# Changing an antibody Fv against a Variovorax lipoprotein

The target is a putative periplasmic or secreted lipoprotein from unclassified Variovorax, possibly a single domain of it.

Target sequence: MNPDIQLRHDVFAQLNWDPAVNACDVDVRVTNGVVTLVGRVADEAQRAAAERAARRTEGLTTLLNGLTVRPAAVIAR

Starting Fv, numbered sequentially along each chain: VH: QVQLQESGPGLVKPSETLSLTCAVSGYSIKDILLWGWIRQPPGKGLEWIGSILFNGYTSYNPSLKSRVTISVDTSKNQFSLKLSSVTAADTAVYYCAGLGGEDVSLWNWGQGTLVTVSS VL: QSVLTQPPSVSAAPGQKVTISCSGSSSIIEDYPVSWYQQLPGTAPKRLIYDDNKRPSGIPDRFSGSKSGTSATLGITGLQTGDEADYYCGTREDSTSLVFGGGTKLEIK

The predicted pose of the binder on its target:
């Protein structure tokens, strides 16, 4: 398996395992061993939690957190 | 081989905007994941100014954040720095740098350009 | 804002060994990879060490890095007069924000 594909899988496993993280709008991109989190999360606490979870990944050396926080939204009925 | 070259005016008047461009050659700007600006006042240490990620996410040094804009122009393979309302304290050598690409362990640094803020 | 503390200067004779420390005011050194840079007068910084203890291609093994807790260390053995320079540690405050130490001047006497 391509090392970047394995690393991407392992990072997703960490994000999905951690109950503090809602990863539904989080994508993981890996290029030449650099892991980048992209997408949107609910708040800054979620952005930080996703970074902490991803950093637990075995073999991860470089992590870039490109996650943005969703604008506050009014829940529609 | 990635090469970075700063360009812009070497002299800026107080209260005006310092504007620099970093030309990237030997590599596509979309393939380097994090772009940044660092400065060094004469006789002093390195100070990170700010960074921009390929997807547009920006981070700025809190002490400069109100005055700094970093942007990328992929069509010209360049990224830029604007620092507004400059004073003599902004006199420094300005370096552009890029992290990523094929060797993600190395920041590629420009050679630096001195910008003097003086009347 | 995080601060990385380095000694302002160190000195040693040619052929000797020196260490340069870098300590954080928080646990950022523990949480993020540390890099070391050499800056000869009038030149841009050159990376000596990345990911705490790895050397880029072309950097001799007499340069070494290590990290323990909130402190990182650059080691230089077999000192040469060409090693006289300013040395900076750097790390991240978060994944896209950088911080540098104040720098250490190495004098070869």
């Amino acid at each position: 398996m391509n090392p970047d594909i394995q690393l991407r899988h392992d990072v997703f496993a960490q994000l999905n395992w951690d109950p503090a993280v809602n990863a539904c709008d989080v994508d993981v991109r890996v290029t030449n061993g650099v892991v980048t989190l992209v997408g949107r999360v609910a708040d800054e606490a979620q952005r930080a939690a996703a970074e902490r979870a991803a950093r637990r990944t075995e073999g991860l050396t470089t992590l870039l957190n490109g996650l943005t926080v969703r604008p506050a939204a009014v829940i529609a009925r | 081989q990635v090469q970075l070259q700063e360009s812009g005016p070497g002299l800026v008047k107080p209260s005006e905007t310092l504007s620099l461009t970093c030309a990237v050659s030997g590599y596509s700007i979309k393939d380097i994941l994090l772009w940044g600006w660092i400065r060094q006042p004469p006789g002093k240490g390195l100070e990170w100014i700010g960074s921009i990620l390929f997807n547009g996410y920006t981070s700025y040094n809190p002490s400069l954040k109100s005055r700094v804009t970093i942007s990328v122009d992929t069509s010209k393979n360049q990224f830029s720095l604007k620092l507004s309302s400059v004073t003599a304290a902004d006199t420094a050598v300005y370096y552009c740098a890029g992290l990523g690409g094929e060797d993600v362990s190395l920041w590629n640094w420009g050679q630096g350009t001195l910008v003097t803020v003086s009347s | 804002q995080s601060v990385l503390t380095q000694p302002p200067s160190v000195s040693a004779a040619p052929g000797q060994k020196v260490t340069i420390s870098c300590s954080g005011s928080s646990s950022i050194i523990e949480d993020y990879p540390v890099s070391w840079y050499q800056q000869l007068p009038g030149t841009a910084p050159k990376r000596l060490i990345y990911d705490d203890n790895k050397r880029p291609s072309g950097i001799p093994d007499r340069f070494s890095g290590s990290k323990s807790g909130t402190s990182a260390t650059l080691g230089i053995t077999g000192l040469q007069t060409g090693d006289e320079a300013d040395y900076y540690c750097g790390t991240r405050e978060d994944s896209t924000s950088l911080v540098f130490g104040g720098g250490t001047k190495l004098e070869i006497k």

Nothing here is measured in a lab: both the structures and the effects of changes are computational predictions.

## Heavy-chain L34F, light-chain D31H+S95T

Q: How does this variant compare with the starting design, our first incumbent?

A: The predicted effect is negative. In the incumbent, heavy-chain Leu34 and light-chain Ser95 rest against target Leu64, Ser95 hydrogen-bonds to target Asn65's backbone, and light-chain Asp31 forms a salt bridge with target Arg55. The variant has no reliable pose. Crowding or lost charge pairing could be responsible, but the changes cannot be separated.

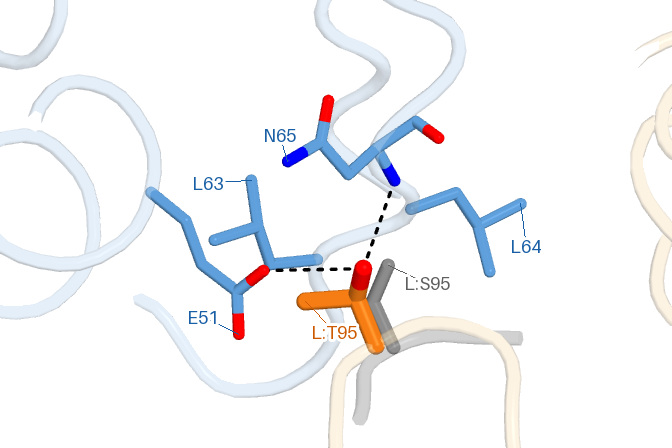
Light-chain S95T beside target Glu51, Leu63, Leu64 and Asn65, with the old side chain gray, the new orange and target residues blue. Dashes in these pictures mark polar contacts in a single prediction; some don't hold up in repeat predictions, and the text doesn't count them.

## Heavy-chain L53T, light-chain T96S

Q: What comes of two smaller side chains?

A: Their predicted effect is negative. Heavy-chain Leu53 in CDR-H2 originally covers target Leu64, while light-chain Thr96 only grazes target Asn65. The variant cannot be placed confidently. Lost hydrophobic cover is a plausible cause, though neither change is isolated.

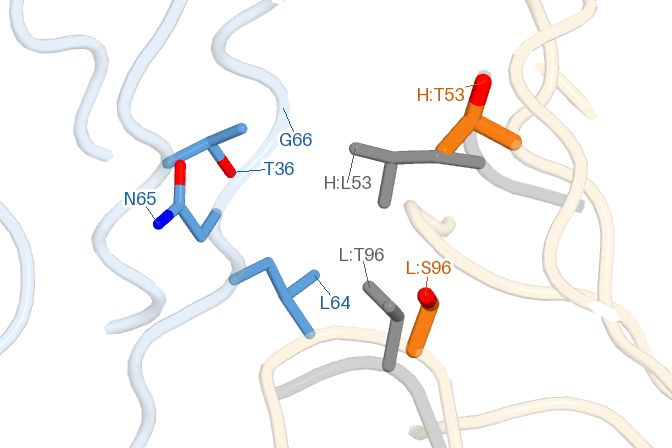
Heavy-chain L53T and light-chain T96S, laid onto the earlier pose, near target Thr36, Leu64, Asn65 and Gly66.

## Heavy-chain I32V

Q: Does trimming this CDR-H1 residue matter?

A: The predicted effect is neutral, so the incumbent stays. Ile32 has no consistent contact, whereas valine meets target Thr31 and Thr36. Heavy-chain Phe54 meanwhile leaves Thr36, so gain and loss may cancel.

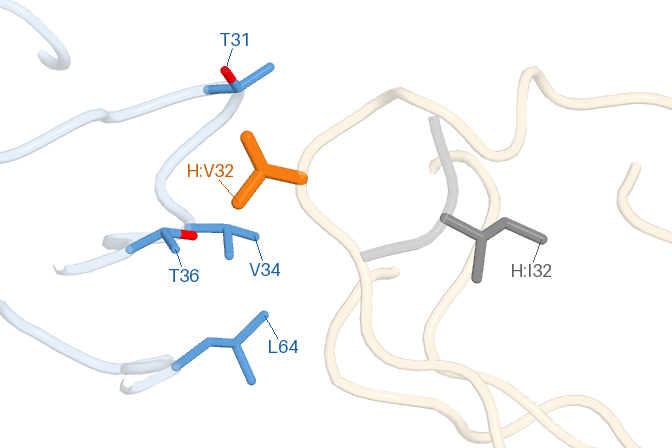
Heavy-chain I32V near target Thr31, Val34, Thr36 and Leu64, with the old binder laid onto the new pose.

## Heavy-chain N55T, light-chain D31G+Y32R

Q: How do these CDR-H2 and CDR-L1 changes fare?

A: Together they have a negative predicted effect. In the incumbent, heavy-chain Asn55 hydrogen-bonds to target Gly66's backbone. Light-chain Asp31 pairs with target Arg55, and Tyr32 lies against that arginine while bonding to target Glu51. No dependable pose remains. Removing an acid and adding a base near Arg55 may cause repulsion, but blame is uncertain.

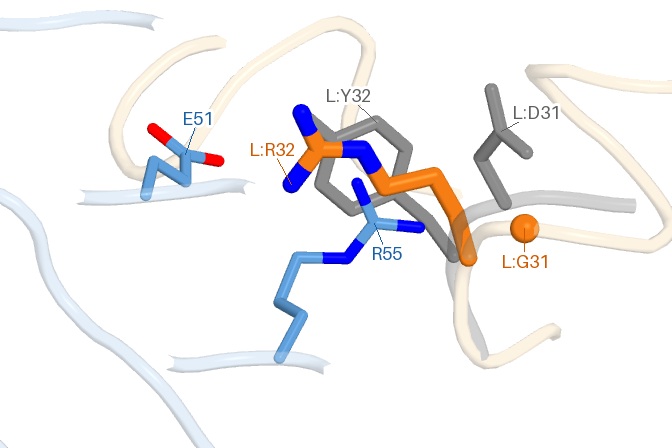
Light-chain D31G+Y32R, laid onto the earlier pose, beside target Glu51 and Arg55.

## Heavy-chain Y57T

Q: What if threonine replaces this CDR-H2 tyrosine?

A: The predicted effect is negative. Tyr57 hydrogen-bonds to target Arg47 and lies against both it and Gly66. With threonine the pose becomes uncertain, probably because its short side chain offers neither the ring's surface nor its reach.

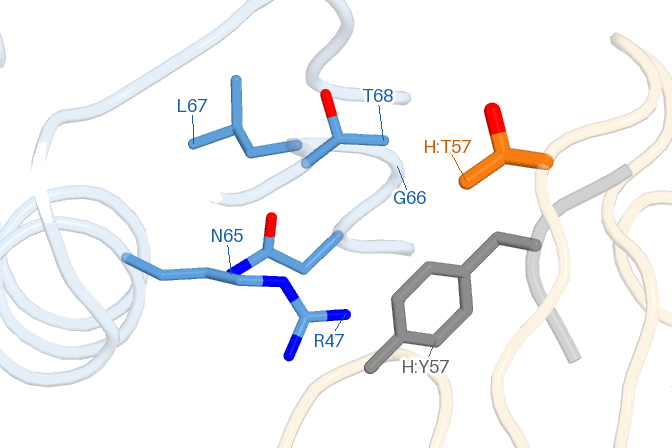
Heavy-chain Y57T near target Arg47, Asn65, Gly66, Leu67 and Thr68.

## Light-chain S95Q

Q: What does a longer polar residue do in CDR-L3?

A: It has a negative predicted effect. Ser95 sits against target Leu64 and bonds to Asn65's backbone, while the glutamine variant finds no convincing pose. A bond this close to the backbone may leave little room for more atoms.

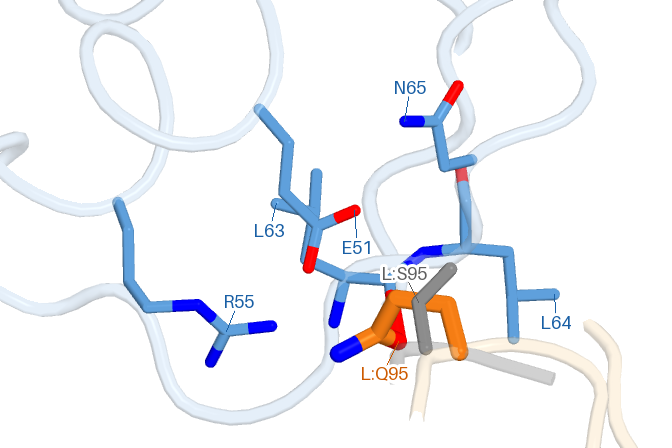
Light-chain S95Q among target Glu51, Arg55, Leu63, Leu64 and Asn65.

## Heavy-chain G100V+S105N, light-chain E93L

Q: What follows from changing both CDR3 loops?

A: The predicted effect is positive, and this variant becomes the incumbent. None of these positions touches the target consistently, before or after, so contacts do not explain the gain. Loop shape may contribute, but no single change can be credited.

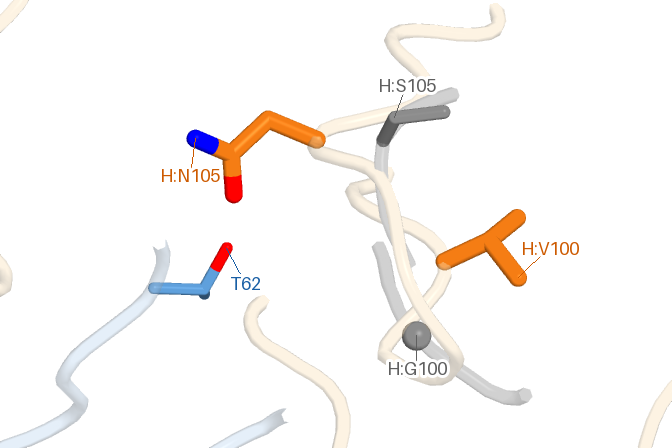
Heavy-chain G100V+S105N with target Thr62.

## Heavy-chain G101A+V104P

Q: How does CDR-H3 respond to alanine and proline?

A: The predicted effect is positive, and both are kept. Position 101 skims target Val34 either way, and position 104 has no stable contact in incumbent or variant. Nearby, heavy-chain Glu102 gains a hydrogen bond to target Thr31. Both changes restrict backbone motion, so the pair may steady the loop.

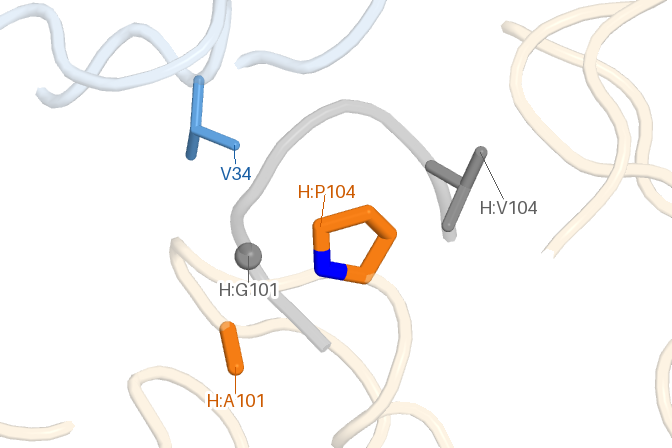
Heavy-chain G101A+V104P near target Val34.

## Heavy-chain L34M

Q: Can methionine stand in for this CDR-H1 leucine?

A: The predicted effect is negative. Both residues contact target Leu64, leaving the loss unexplained. Compact, branched leucine may simply fit better than flexible methionine.

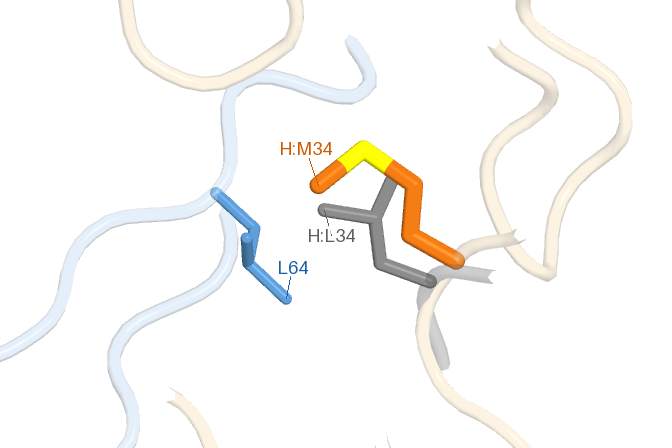
Heavy-chain L34M beside target Leu64.

## Heavy-chain L53S

Q: What happens with serine here?

A: Its predicted effect is negative. Unlike Leu53, serine fails to hold target Leu64, and heavy-chain Val100, which reaches Leu64 in the incumbent, lets go too. Heavy-chain Phe54, Asn55 and Trp107 pick up target Leu64, Gly66 and Thr62 respectively, without compensating. As the earlier threonine variant hints, this site seems to need hydrophobic bulk.

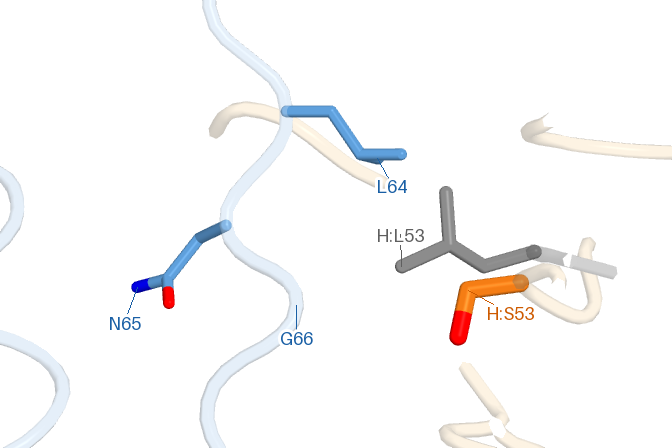
Heavy-chain L53S near target Leu64, Asn65 and Gly66.

## Light-chain R92L

Q: What does removing this CDR-L3 charge do?

A: The predicted effect is positive, giving a new incumbent. Arg92 by now only brushes target Leu64; leucine brushes Leu64 and Arg55. Heavy-chain Asn55 gains contact with target Gly66. Yet hydrogen bonds disappear, from heavy-chain Tyr57 to target Arg47 and from light-chain Tyr32 and Ser95 to target Glu51. An uncharged residue may better suit a spot between a leucine and an arginine.

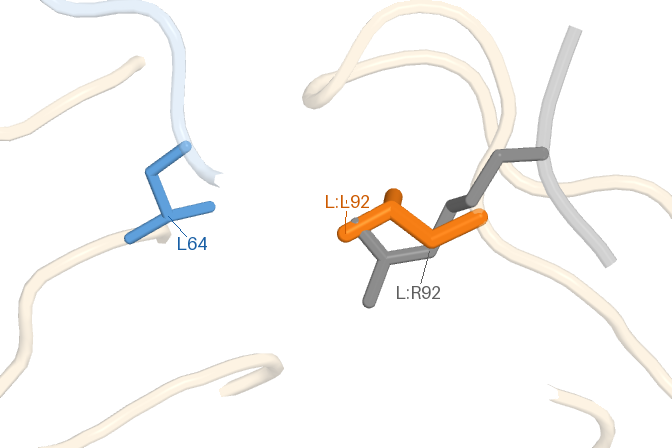
Light-chain R92L beside target Leu64.

## Light-chain T96P

Q: How does proline fare in CDR-L3?

A: Its predicted effect is positive, and it is carried forward. Thr96 has no lasting contact in the incumbent, while proline lightly touches target Leu64 and Asn65. Heavy-chain Tyr57 regains its bond to target Arg47 and displaces Asn55 as a packing partner of target Gly66. Heavy-chain Leu33 moves from target Leu64 to Val34, and Glu102 loses its bond to target Thr31. Proline may fix the loop in a useful shape.

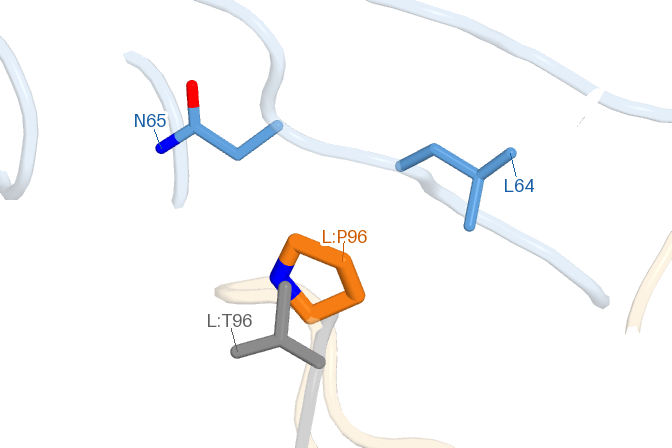
Light-chain T96P near target Leu64 and Asn65.

## Light-chain L92D

Q: What about an acid at this position?

A: The predicted effect is strongly negative. Leu92 grazes target Thr62 and Leu64; aspartate holds neither, and the pose shifts. Heavy-chain Val100 leaves target Val34 and Leu64, and Tyr57 leaves target Gly66, despite new packing elsewhere. Since leucine outperforms both arginine and aspartate, either charge seems unwelcome beside this hydrophobic patch.

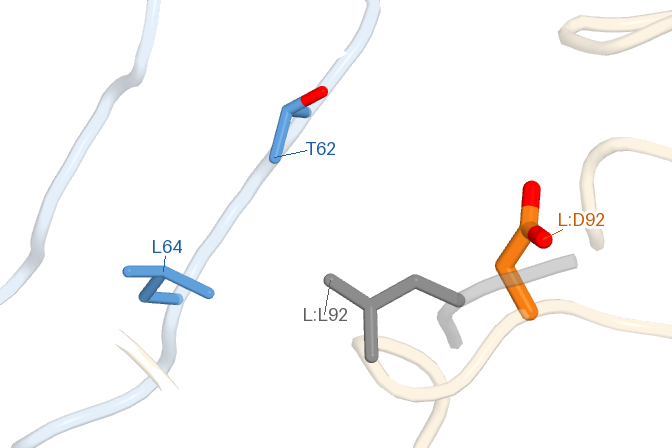
Light-chain L92D near target Thr62 and Leu64.

## Light-chain D51T

Q: Does this CDR-L2 acid matter?

A: The predicted effect is neutral, and the incumbent remains. Threonine drops aspartate's faint contact with target Thr61 and Thr62, while heavy-chain Leu53 gains target Thr36. The position appears peripheral.

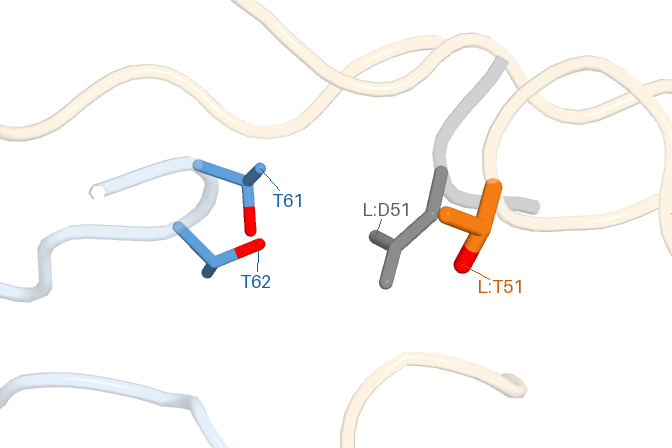
Light-chain D51T near target Thr61 and Thr62.

## Heavy-chain E102D, light-chain D31G+L98W

Q: How do two smaller residues and a larger one combine?

A: Overall, the predicted effect is negative. Heavy-chain Asp102 keeps the backbone bond to target Asn32 but loses glutamate's packing on target Thr31. Light-chain Gly31 retains the backbone bond to target Arg55, and neither residue at light-chain 98 engages the target. Although contacts appear elsewhere, heavy-chain Val100 loses target Val34 and Leu64. That may matter, but cannot be traced to one change.

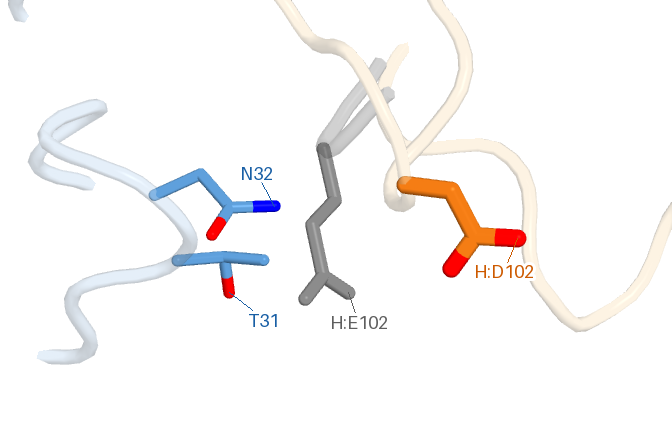
Heavy-chain E102D beside target Thr31 and Asn32.

## Light-chain Y32W

Q: What does a bigger ring do in CDR-L1?

A: It has a large negative predicted effect. Both rings lie against target Arg55, but light-chain Asp94 loses its packing on target Leu63 and its backbone bond to Asn65. Light-chain Ser95 also loses its backbone bond to target Arg47. Heavy-chain Glu102 regains its bond to target Thr31, to little avail. The bulkier ring may push CDR-L3 out of place.

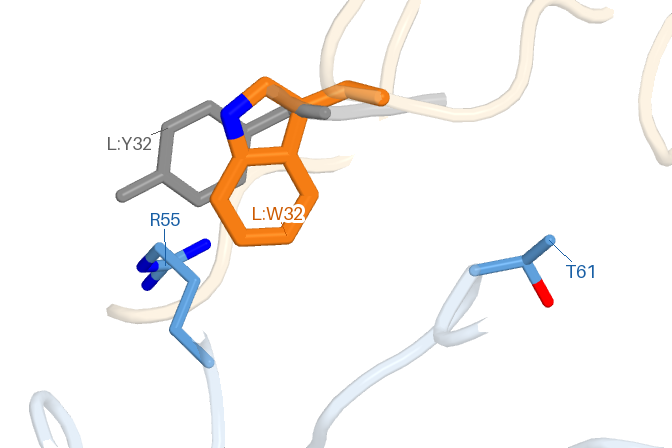
Light-chain Y32W near target Arg55 and Thr61.

## What this target wants

The best design carries heavy-chain G100V+G101A+V104P+S105N and light-chain R92L+E93L+T96P. Its modelled interface is confident, and its predicted advantage over the start is large.

Final sequence: VH: QVQLQESGPGLVKPSETLSLTCAVSGYSIKDILLWGWIRQPPGKGLEWIGSILFNGYTSYNPSLKSRVTISVDTSKNQFSLKLSSVTAADTAVYYCAGLVAEDPNLWNWGQGTLVTVSS VL: QSVLTQPPSVSAAPGQKVTISCSGSSSIIEDYPVSWYQQLPGTAPKRLIYDDNKRPSGIPDRFSGSKSGTSATLGITGLQTGDEADYYCGTLLDSPSLVFGGGTKLEIK

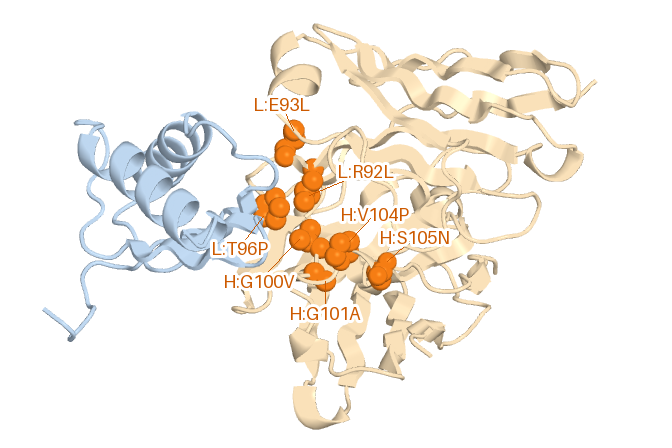
The final complex, target pale blue and binder pale orange, with side chains that differ from the start as orange spheres.

The predictions favor hydrophobic cover for target strand residues Val34 and Leu64, supplied by heavy-chain Leu33, Leu53 and Val100, with leucine preferred at heavy-chain 34 and light-chain 92. They also favor tyrosines against the target's helical arginines: heavy-chain Tyr57 at Arg47 and light-chain Tyr32 at Arg55.

Around this core, heavy-chain Phe54 covers target Arg29 and Thr36. Light-chain Asp94 forms a salt bridge with target Arg55, despite lying near the like-charged Glu51. Backbone-mediated hydrogen bonds join heavy-chain Asn55 and Glu102 to target Gly66 and Asn32, and light-chain Asp31, Asp94 and Ser95 to target Arg55, Asn65 and Arg47, respectively. Less flexible CDR3 loops appear helpful, even at positions with little direct contact.

The predictions disfavor small polar residues at heavy-chain 53 and 57, charge at light-chain 92, and extra bulk at light-chain 32 and 95.